# Walking a helical binder along a chemotaxis protein

The target is a methyl-accepting chemotaxis protein from an unclassified *Geomicrobium*, possibly just one domain of it. Proteins of this family help bacteria sense chemicals around them. Every structure and every outcome below was computed, not measured, so whether any of these designs really binds is unknown.

Target sequence: MLEGTGEVASNISDRDEILQSLDSIHSQINQELNTIGQAIENVDAEELPSDIEEFSVDLSDYSAELSQFIDEYRHNLSAQSEYFETLSNEEADFADITDGIENVNETHRAMNAHWYELEDTLISMQEILANFEMPTPEEEGE

The site is a long surface made mostly of helices. Nonpolar and aromatic residues, among them Ile18, Leu22, Phe55, Tyr83 and Trp115, are interspersed with polar and charged ones such as Asn11, Asp14, Arg15, Glu32 and Glu119. A partner therefore meets greasy patches and charges side by side.

The binder is a minibinder of 66 residues: a long first helix, a short loop and a second helix. In the starting model, the first helix ran along most of the site, while the second lay near Trp115. Each round below tried one substitution on the current lead, meaning the best design so far.

Starting binder: MSKRKVSKFAREFVRLKRKVKKAPKELAKEVLKIAKQELKVSSYLGLDDMEDVIEIMKSVDRILKL

In silico complex, binder last:
């Protein structure tokens, strides 16, 4: 009997549940993107701080990049599930096992590439938030 | 009119700032959970997987410290 067989199945299930929580985070980000978009529509373009335009682009990139990360993580998790099924299949040959692990590695590398794009966007957004001061009527009306 | 629009924007941005300030850390915490779970089975997936998981955990740690 393969050690950790029940543990592997539970592990994949737990990670899939966490991926679903990432979908919720993505939905929340999309809601915030809509909110800032509506607020921007009420302000003349010349009066918007340039940091806000940059932040809006970053927030849009964050949403798209998070979606790509989640999609690729799902591909990777599916590849892992298939690989473990292959390991349990007495009829699987060496090529089946080799193809399985390569698919896991390929999807994981793609997943990490999207994460690094997302990390860069998150850092940019954090820097903007750290340096941005809220305008007041006095600061804007002068 | 310009001052009124900017004041409305500022109020909405305060709400947005609170949510967006927490969202990267919330994401990082969830990704850390996934990475920790995957690390438990990395011996079945090989050294390449382990290295990839560790790289994500390092990135997550940077974000959590912001």
């Amino acid at each position: 009997m393969l050690e950790g067989t029940g543990e592997v199945a539970s592990n994949i299930s737990d990670r899939d549940e966490i991926l679903q929580s990432l979908d919720s985070i993505h939905s929340q980000i999309n809601q915030e993107l809509n909110t800032i978009g509506q607020a921007i529509e009420n302000v003349d373009a010349e009066e918007l701080p340039s940091d806000i335009e940059e932040f809006s682009v970053d927030l849009s990139d964050y949403s798209a990049e998070l979606s790509q990360f989640i999609d690729e993580y799902r591909h990777n998790l599916s590849a892992q599930s298939e690989y473990f099924e292959t390991l349990s299949n007495e009829e699987a040959d060496f090529a089946d096992i080799t193809d399985g692990i390569e698919n896991v590695n390929e999807t994981h590398r793609a997943m990490n590439a999207h994460w690094y794009e997302l990390e860069d966007t998150l850092i940019s957004m954090q820097e903007i938030l750290a340096n941005f001061e809220m305008p007041t009527p006095e600061e804007e009306g002068e | 009119m310009s001052k009124r629009k900017v004041s409305k924007f500022a109020r909405e941005f305060v709400r947005l700032k609170r949510k967006v300030k927490k969202a990267p850390k919330e994401l990082a915490k969830e990704v850390l959970k996934i990475a920790k779970q995957e690390l438990k089975v990395s011996s079945y997936l090989g050294l390449d997987d382990m290295e990839d998981v560790i790289e994500i955990m390092k990135s997550v740690d940077r974000i959590l410290k912001l």

## Round 1: V41Q

Val41 sat towards the end of the binder's first helix, where it touched Val8 and Asn11 of the target. The substitution put a longer, polar glutamine there.

The result was a poorer predicted binder, and the starting design remained the current lead. Gln41 made only slight contact with the target's Asn11 and Arg15, and the contact with Val8 was gone. A likely reason is that a polar side chain is a weaker partner for nonpolar Val8 than valine is.

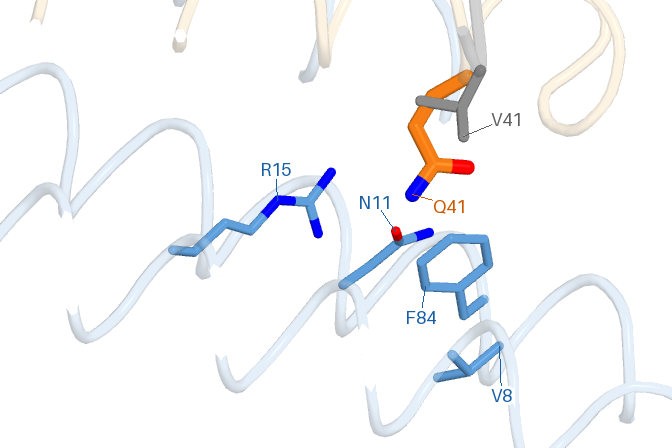
Close-up of V41Q, with the old side chain in gray, the new one in orange and the target's Val8, Asn11, Arg15 and Phe84 in blue. The close-ups each come from a single predicted structure, whose polar contacts are dashed; the description keeps to bonds found in a majority of the models.

## Round 2: Q37K

Gln37, one helical turn before Val41, hydrogen-bonded to the target's Asn11 through both its backbone and its side chain, and it also touched Arg15. Lysine brought a positive charge to this position.

Predicted affinity increased, and Q37K became the current lead. The backbone hydrogen bond to Asn11 stayed. The side-chain bond to Asn11 gave way to a salt bridge with the target's Asp14, alongside contacts with Asp14, Arg15 and Ile18. The gain probably came from pairing opposite charges.

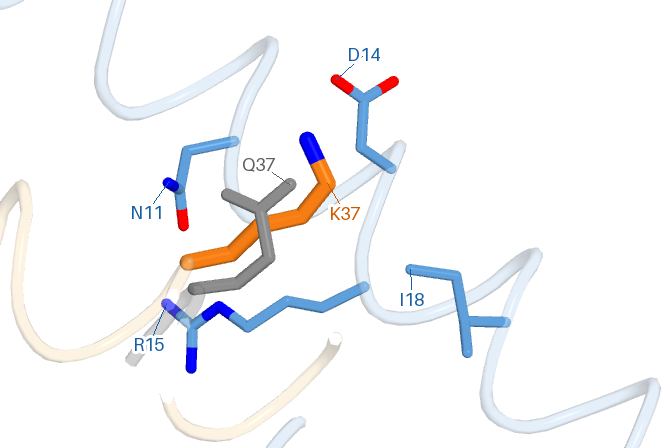
Close-up of Q37K with the target's Asn11, Asp14, Arg15 and Ile18.

## Round 3: K37T

The same position came up again, now occupied by Lys37 with its salt bridge to Asp14 and its backbone hydrogen bond to Asn11. Threonine is shorter and carries no charge.

The modelled interaction became much weaker, so Lys37 stayed. Thr37 only grazed the target's Asn11, Arg15 and Ile18, and both the salt bridge and the backbone hydrogen bond were missing. Threonine's lack of charge, which rules out a salt bridge with Asp14, plausibly explains much of the loss.

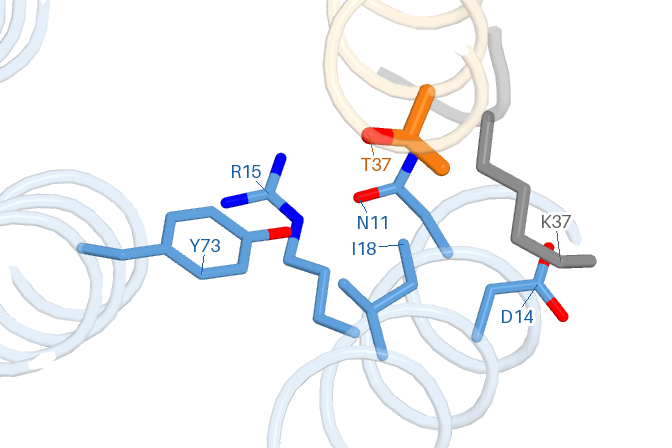
Close-up of K37T with the target's Asn11, Asp14, Arg15, Ile18 and Tyr73.

## Round 4: E38D

Glu38, next along the first helix, formed a salt bridge with the target's Arg15 and hydrogen bonds to Gln80 and His108. Aspartate keeps the negative charge on a side chain one carbon shorter.

Predicted binding was weaker, and the lead did not change. Yet Asp38 kept the salt bridge and both hydrogen bonds, and even added a contact with His108. Elsewhere, the binder's Val41 lost its contact with Val8. The contacts at position 38 do not explain the drop; perhaps the shorter side chain suits this spot less well.

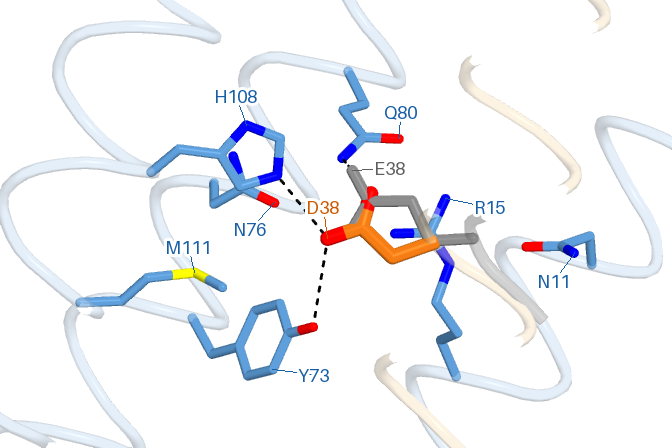
Close-up of E38D with the target's Asn11, Arg15, Tyr73, Asn76, Gln80, His108 and Met111.

## Round 5: L47F

Leu47 lies in the loop between the binder's helices, where it touched Tyr83, Ile101 and Val104 of the target. Phenylalanine is also nonpolar, but bulkier and aromatic.

This was a much poorer predicted binder, and Leu47 was retained. Phe47 held all three of the old contacts and gained one with His108. Around it, however, the binder's Met50 lost His108, Asp52 lost Arg109 and Ile56 lost Met111. The larger ring may have been hard to accommodate without disturbing its neighbours.

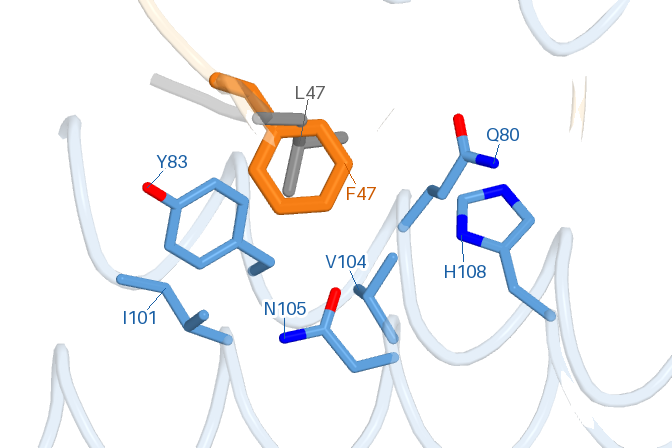
Close-up of L47F with the target's Gln80, Tyr83, Ile101, Val104, Asn105 and His108.

## Round 6: E12Q

Glu12, near the start of the first helix, had only light contact with the target's Thr35 and Ala39. Glutamine has nearly the same size but no charge.

The modelled interaction got stronger, and E12Q joined Q37K in the current lead. Gln12 now rested firmly against Thr35. Nearby, the binder's Val6 gained Glu47, Phe9 gained Thr35, and Phe13 traded Ile52 and Leu129 for Pro49. A neutral side chain is probably easier to settle against the target here than a charged one.

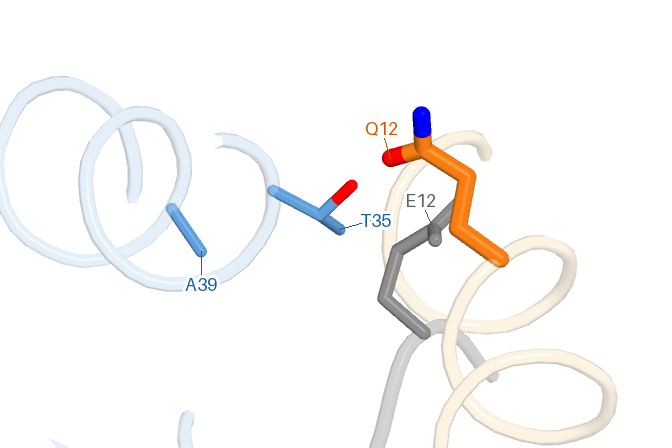
Close-up of E12Q with the target's Thr35 and Ala39.

## Round 7: L45F

Leu45, at the end of the first helix, touched the target's Val8 and Phe84, while its backbone hydrogen-bonded to Tyr83. The substitution placed a larger, aromatic phenylalanine there.

Predicted affinity was essentially unchanged, so the lead stood. Phe45 touched Val8, Gln80, Tyr83, Phe84 and Ile101, but the backbone hydrogen bond was no longer seen. The binder's Leu47 also lost Tyr83 and Val104, and Met50 lost His108. The wider contact at position 45 may simply have been offset by these losses.

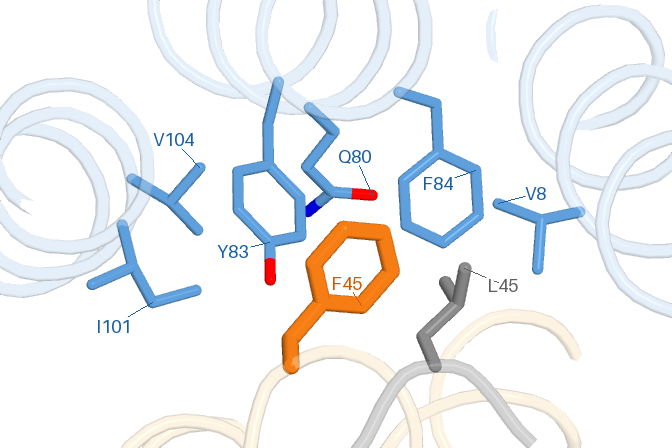
Close-up of L45F, the old binder laid onto the new pose, with the target's Val8, Gln80, Tyr83, Phe84, Ile101 and Val104.

## Round 8: K5D

Lys5, close to the binder's first residue, touched Asn42 of the target. Aspartate reverses the charge at this position and shortens the side chain.

The outcome was weaker predicted binding, and Lys5 remained. Asp5 had no lasting contact with the target. The binder's Val6 lost Glu47, and Phe9 lost Thr35 and Leu48, though Phe13 regained Ile52 and Leu129. Since the target is rich in acidic residues, a negative charge was probably less welcome than a positive one.

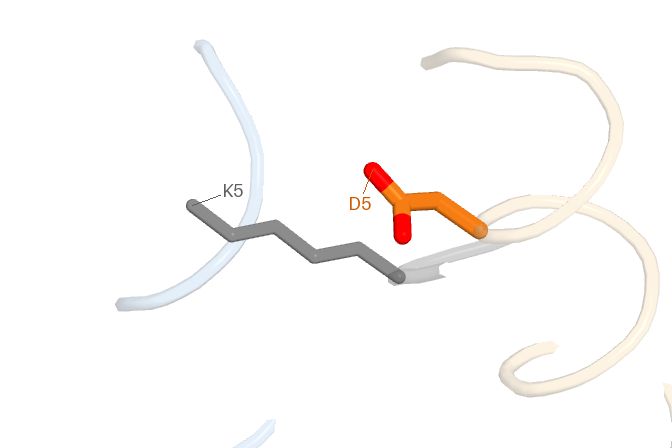
Close-up of K5D, the old binder laid onto the new pose, with no target residue near enough to be drawn.

## Round 9: L47F

This loop substitution returned, now in a lead that carried Gln12 as well as Lys37. Leu47 still touched the target's Tyr83, Ile101 and Val104.

Phenylalanine again gave a poorer predicted binder, and the lead was kept. This time Phe47 touched Gln80 and Val104 but lost Tyr83 and Ile101. The binder's Met50 lost His108, and Asp52 lost Arg109 and Asn112. As before, the bulk of the ring is a plausible cause.

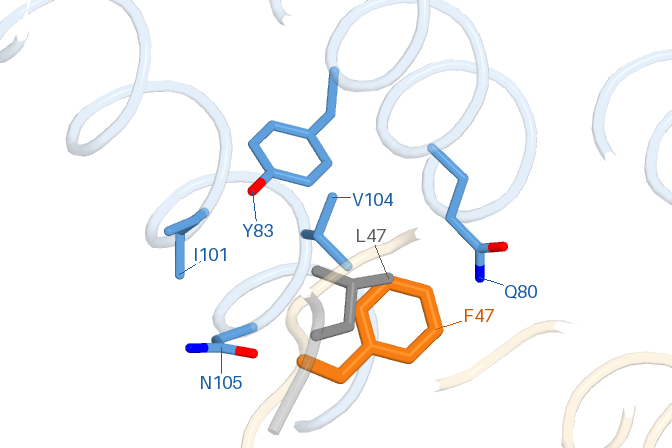
Close-up of L47F in the later lead, with the target's Gln80, Tyr83, Ile101, Val104 and Asn105.

## Round 10: E38D

Position 38 was also revisited in the newer lead. Glu38 held the same salt bridge with the target's Arg15 and the same hydrogen bonds to Gln80 and His108.

Predicted affinity decreased, and Glu38 stayed. Asp38 again kept all of these interactions and added a hydrogen bond to Tyr73. Further away, the binder's Lys5 lost Asn42, Phe9 lost Thr35 and Ala23 lost Ile29. The local contacts once more leave the result unexplained, although the shorter side chain remains a possible factor.

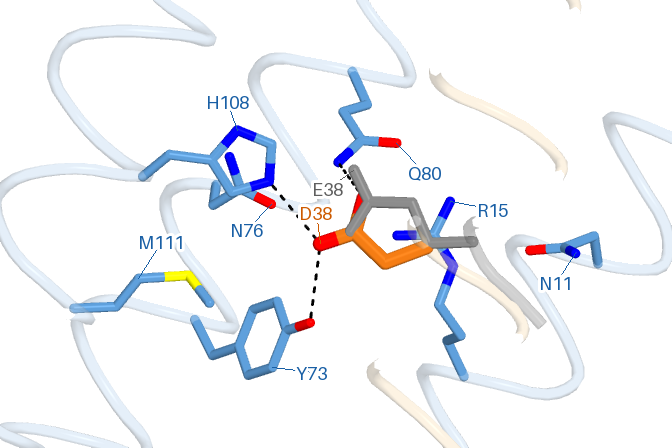
Close-up of E38D in the later lead, with the target's Asn11, Arg15, Tyr73, Asn76, Gln80, His108 and Met111.

## Round 11: E30W

Glu30, midway along the binder, touched the target's Ile18 and Leu22 and hydrogen-bonded to Ser21. Tryptophan replaces its charge with a large aromatic side chain.

The modelled interaction got weaker, and the lead was unchanged. Trp30 touched Ile18, Ser21 and Leu22, but the hydrogen bond to Ser21 was lost. The binder's Val20 also lost Glu32, and Leu27 lost Ile25. Greater nonpolar contact probably did not make up for the missing polar interaction.

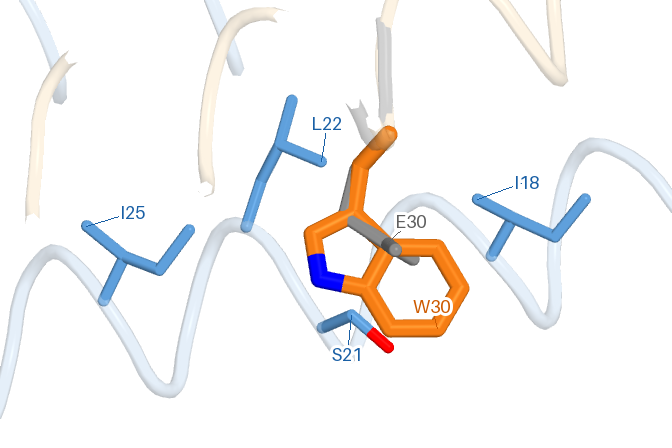
Close-up of E30W with the target's Ile18, Ser21, Leu22 and Ile25.

## Round 12: V41Q

The substitution from the first round was tried in the newer lead, where Val41 still touched the target's Val8 and Asn11.

It made a far poorer predicted binder, so Val41 was kept. Here Gln41 did retain contact with both Val8 and Asn11, so a lost contact cannot be the whole story. The binder's Lys5 lost Asn42, while Phe9 and Gln12 both lost Thr35. Placing a polar side chain against nonpolar Val8 remains a reasonable partial explanation.

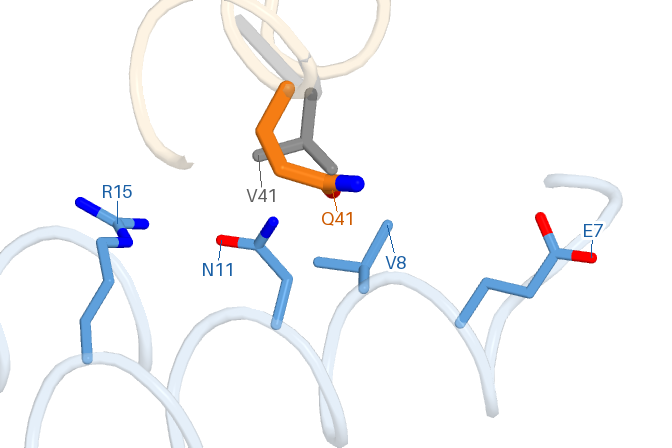
Close-up of V41Q in the later lead, with the target's Glu7, Val8, Asn11 and Arg15.

## Round 13: I34L

Ile34, in the first helix, touched Arg15, Ile18, Leu19 and Tyr73 of the target. Leucine has the same number of carbons, but they branch at a different point.

Predicted binding was much weaker, and Ile34 stayed in the lead. Leu34 kept Arg15, Ile18 and Tyr73 but lost Leu19. The binder's Leu27 also exchanged Ile25 for Tyr62 and Leu118. With size and polarity so alike, the difference in side-chain shape is the likeliest local cause, though one lost contact hardly accounts for so large a drop.

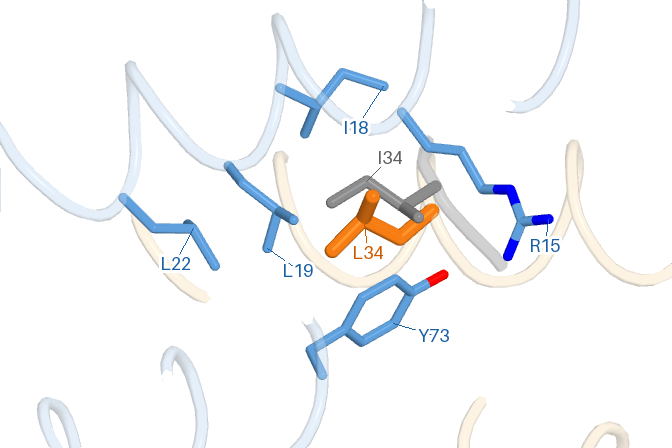
Close-up of I34L with the target's Arg15, Ile18, Leu19, Leu22 and Tyr73.

## Round 14: L45R

At position 45, Leu45 still met the target's Val8 and Phe84 and made its backbone hydrogen bond to Tyr83. This substitution introduced a long, positively charged arginine.

The design became a much poorer predicted binder, and the lead held. Arg45 kept the backbone hydrogen bond and touched Tyr83 and Phe84, but Val8 was lost. At a distance, the binder's Lys17 lost its salt bridge with Glu133. A charged side chain probably suits this largely nonpolar, aromatic patch badly.

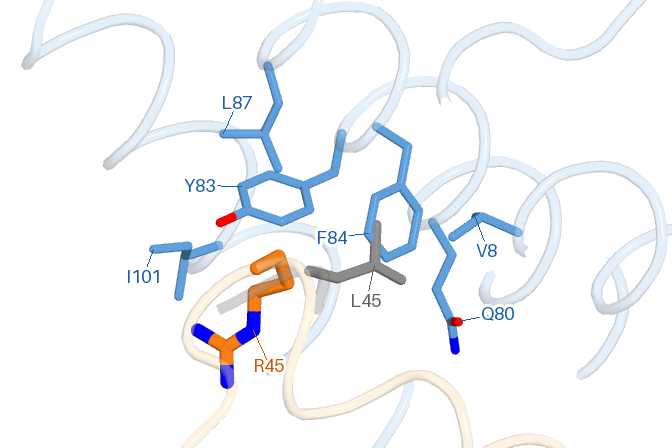
Close-up of L45R with the target's Val8, Gln80, Tyr83, Phe84, Leu87 and Ile101.

## Round 15: L66K

Leu66 is the binder's last residue, and it touched Leu122 and Gln126 of the target. Lysine is longer and positively charged.

Predicted affinity stayed about the same, and the lead was not replaced. Lys66 only brushed Gln126 and no longer met Leu122. The nonpolar contact lost at this end of the chain was probably worth little.

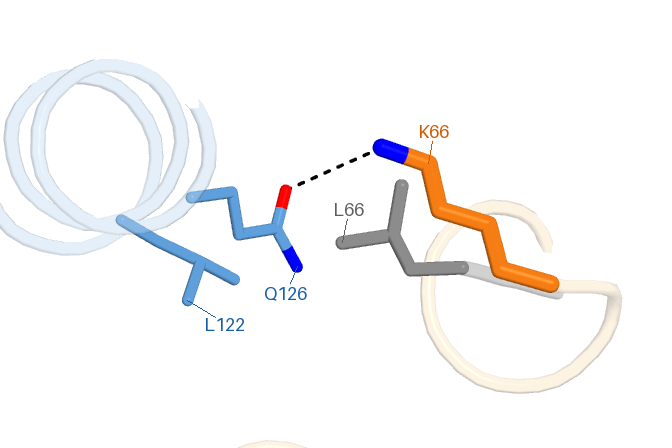
Close-up of L66K with the target's Leu122 and Gln126.

## Round 16: I56V

Ile56, in the second helix, touched Met111, Asn112 and Trp115 of the target. Valine is just as nonpolar but one carbon smaller.

The modelled interaction became far weaker, and Ile56 was kept. Val56 still touched Trp115 but lost Met111 and Asn112. The binder's Leu45 also lost Phe84 and its backbone hydrogen bond to Tyr83. Valine was probably too small to fill the space that isoleucine had occupied.

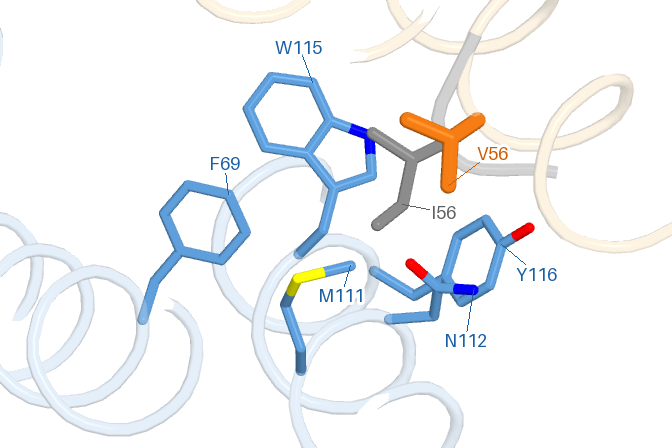
Close-up of I56V with the target's Phe69, Met111, Asn112, Trp115 and Tyr116.

## Round 17: E26K

Glu26, in the first helix, made only passing contact with the target's Ile25 and Gln28. Lysine reverses its charge.

This gave a poorer predicted binder, and Glu26 remained. Lys26 brushed Ile25 alone. Elsewhere, the binder's Pro24 lost Tyr62, Leu45 lost Val8, and Glu55 lost its side-chain hydrogen bond to Tyr116. So little happened at position 26 itself that the contacts offer no clear reason.

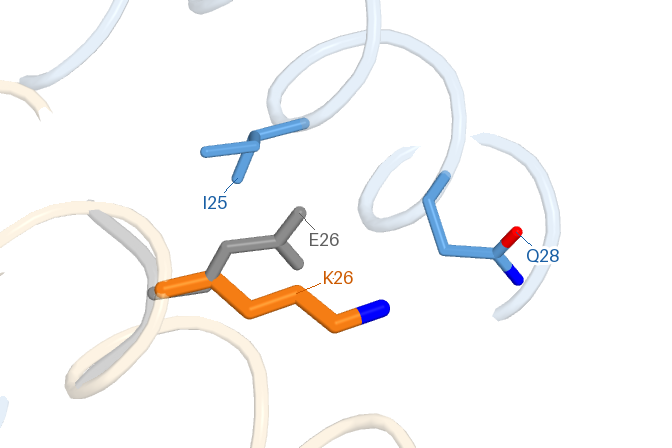
Close-up of E26K with the target's Ile25 and Gln28.

## Round 18: I63E

Ile63, near the end of the second helix, touched the target's Trp115 and Leu122. Glutamate puts a negative charge in place of a nonpolar side chain.

Predicted binding was weaker, and the lead stayed as it was. The binder shifted on the target, leaving Glu63 against Ile123 instead of Trp115 and Leu122. At the other end, Lys5 lost Asn42, while Phe9 and Gln12 lost Thr35. A charged group was probably a poor match for the nonpolar surface that Ile63 had covered.

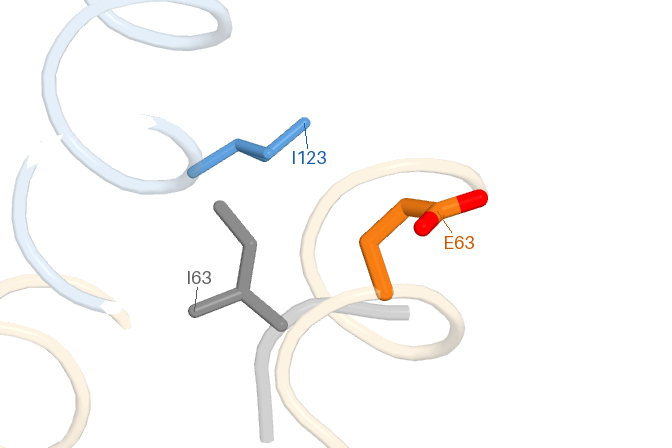
Close-up of I63E, the old binder laid onto the new pose, with the target's Ile123.

## The best design overall

The best design was the starting binder with Q37K/E12Q. It was predicted to bind far better than the start, and its modelled interface was a confident one.

Final binder: MSKRKVSKFARQFVRLKRKVKKAPKELAKEVLKIAKKELKVSSYLGLDDMEDVIEIMKSVDRILKL

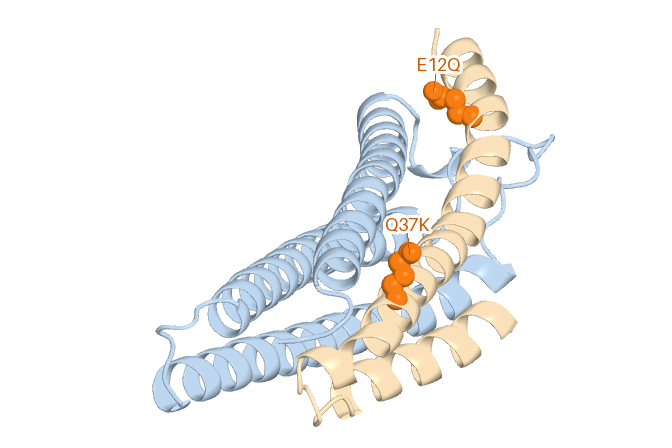
The whole final complex, with the target in pale blue, the binder in pale orange and the side chains that differ from the start as orange spheres.

## What this target wants from a binder

The predictions favor a long first helix whose nonpolar side chains follow the target's greasy patches. In the final model, Phe9, Phe13, Leu16, Val20, Leu27, Val31 and Ile34 do this work. Only Ile34 was tested, and even leucine was much worse there. Val41 also appears best left nonpolar, since glutamine lowered predicted binding in both leads.

Charge matters most where it has a partner. Position 37 favors lysine, which can pair with the target's Asp14; glutamine was poorer and threonine much poorer. Position 38 favors glutamate over aspartate near Arg15, for reasons the contacts leave open. Glu30, with its hydrogen bond to Ser21, was preferred to tryptophan. At position 12, neutral glutamine did better than glutamate, while Lys5 and Glu26 both did better than their charge-reversed replacements.

Around the loop, position 47 favors leucine over phenylalanine. Position 45 tolerates either of those two but not arginine. In the second helix, Ile56 and Ile63 cover the area around Trp115; the first suffered from losing a single carbon, the second from gaining a charge. Position 66, at the chain's end, seems permissive.

What to avoid, then, is a polar or charged side chain against the nonpolar patches, extra bulk at position 47, and trimming at position 56. A new contact is no guarantee either: several substitutions kept or added contacts and were still predicted to bind less well.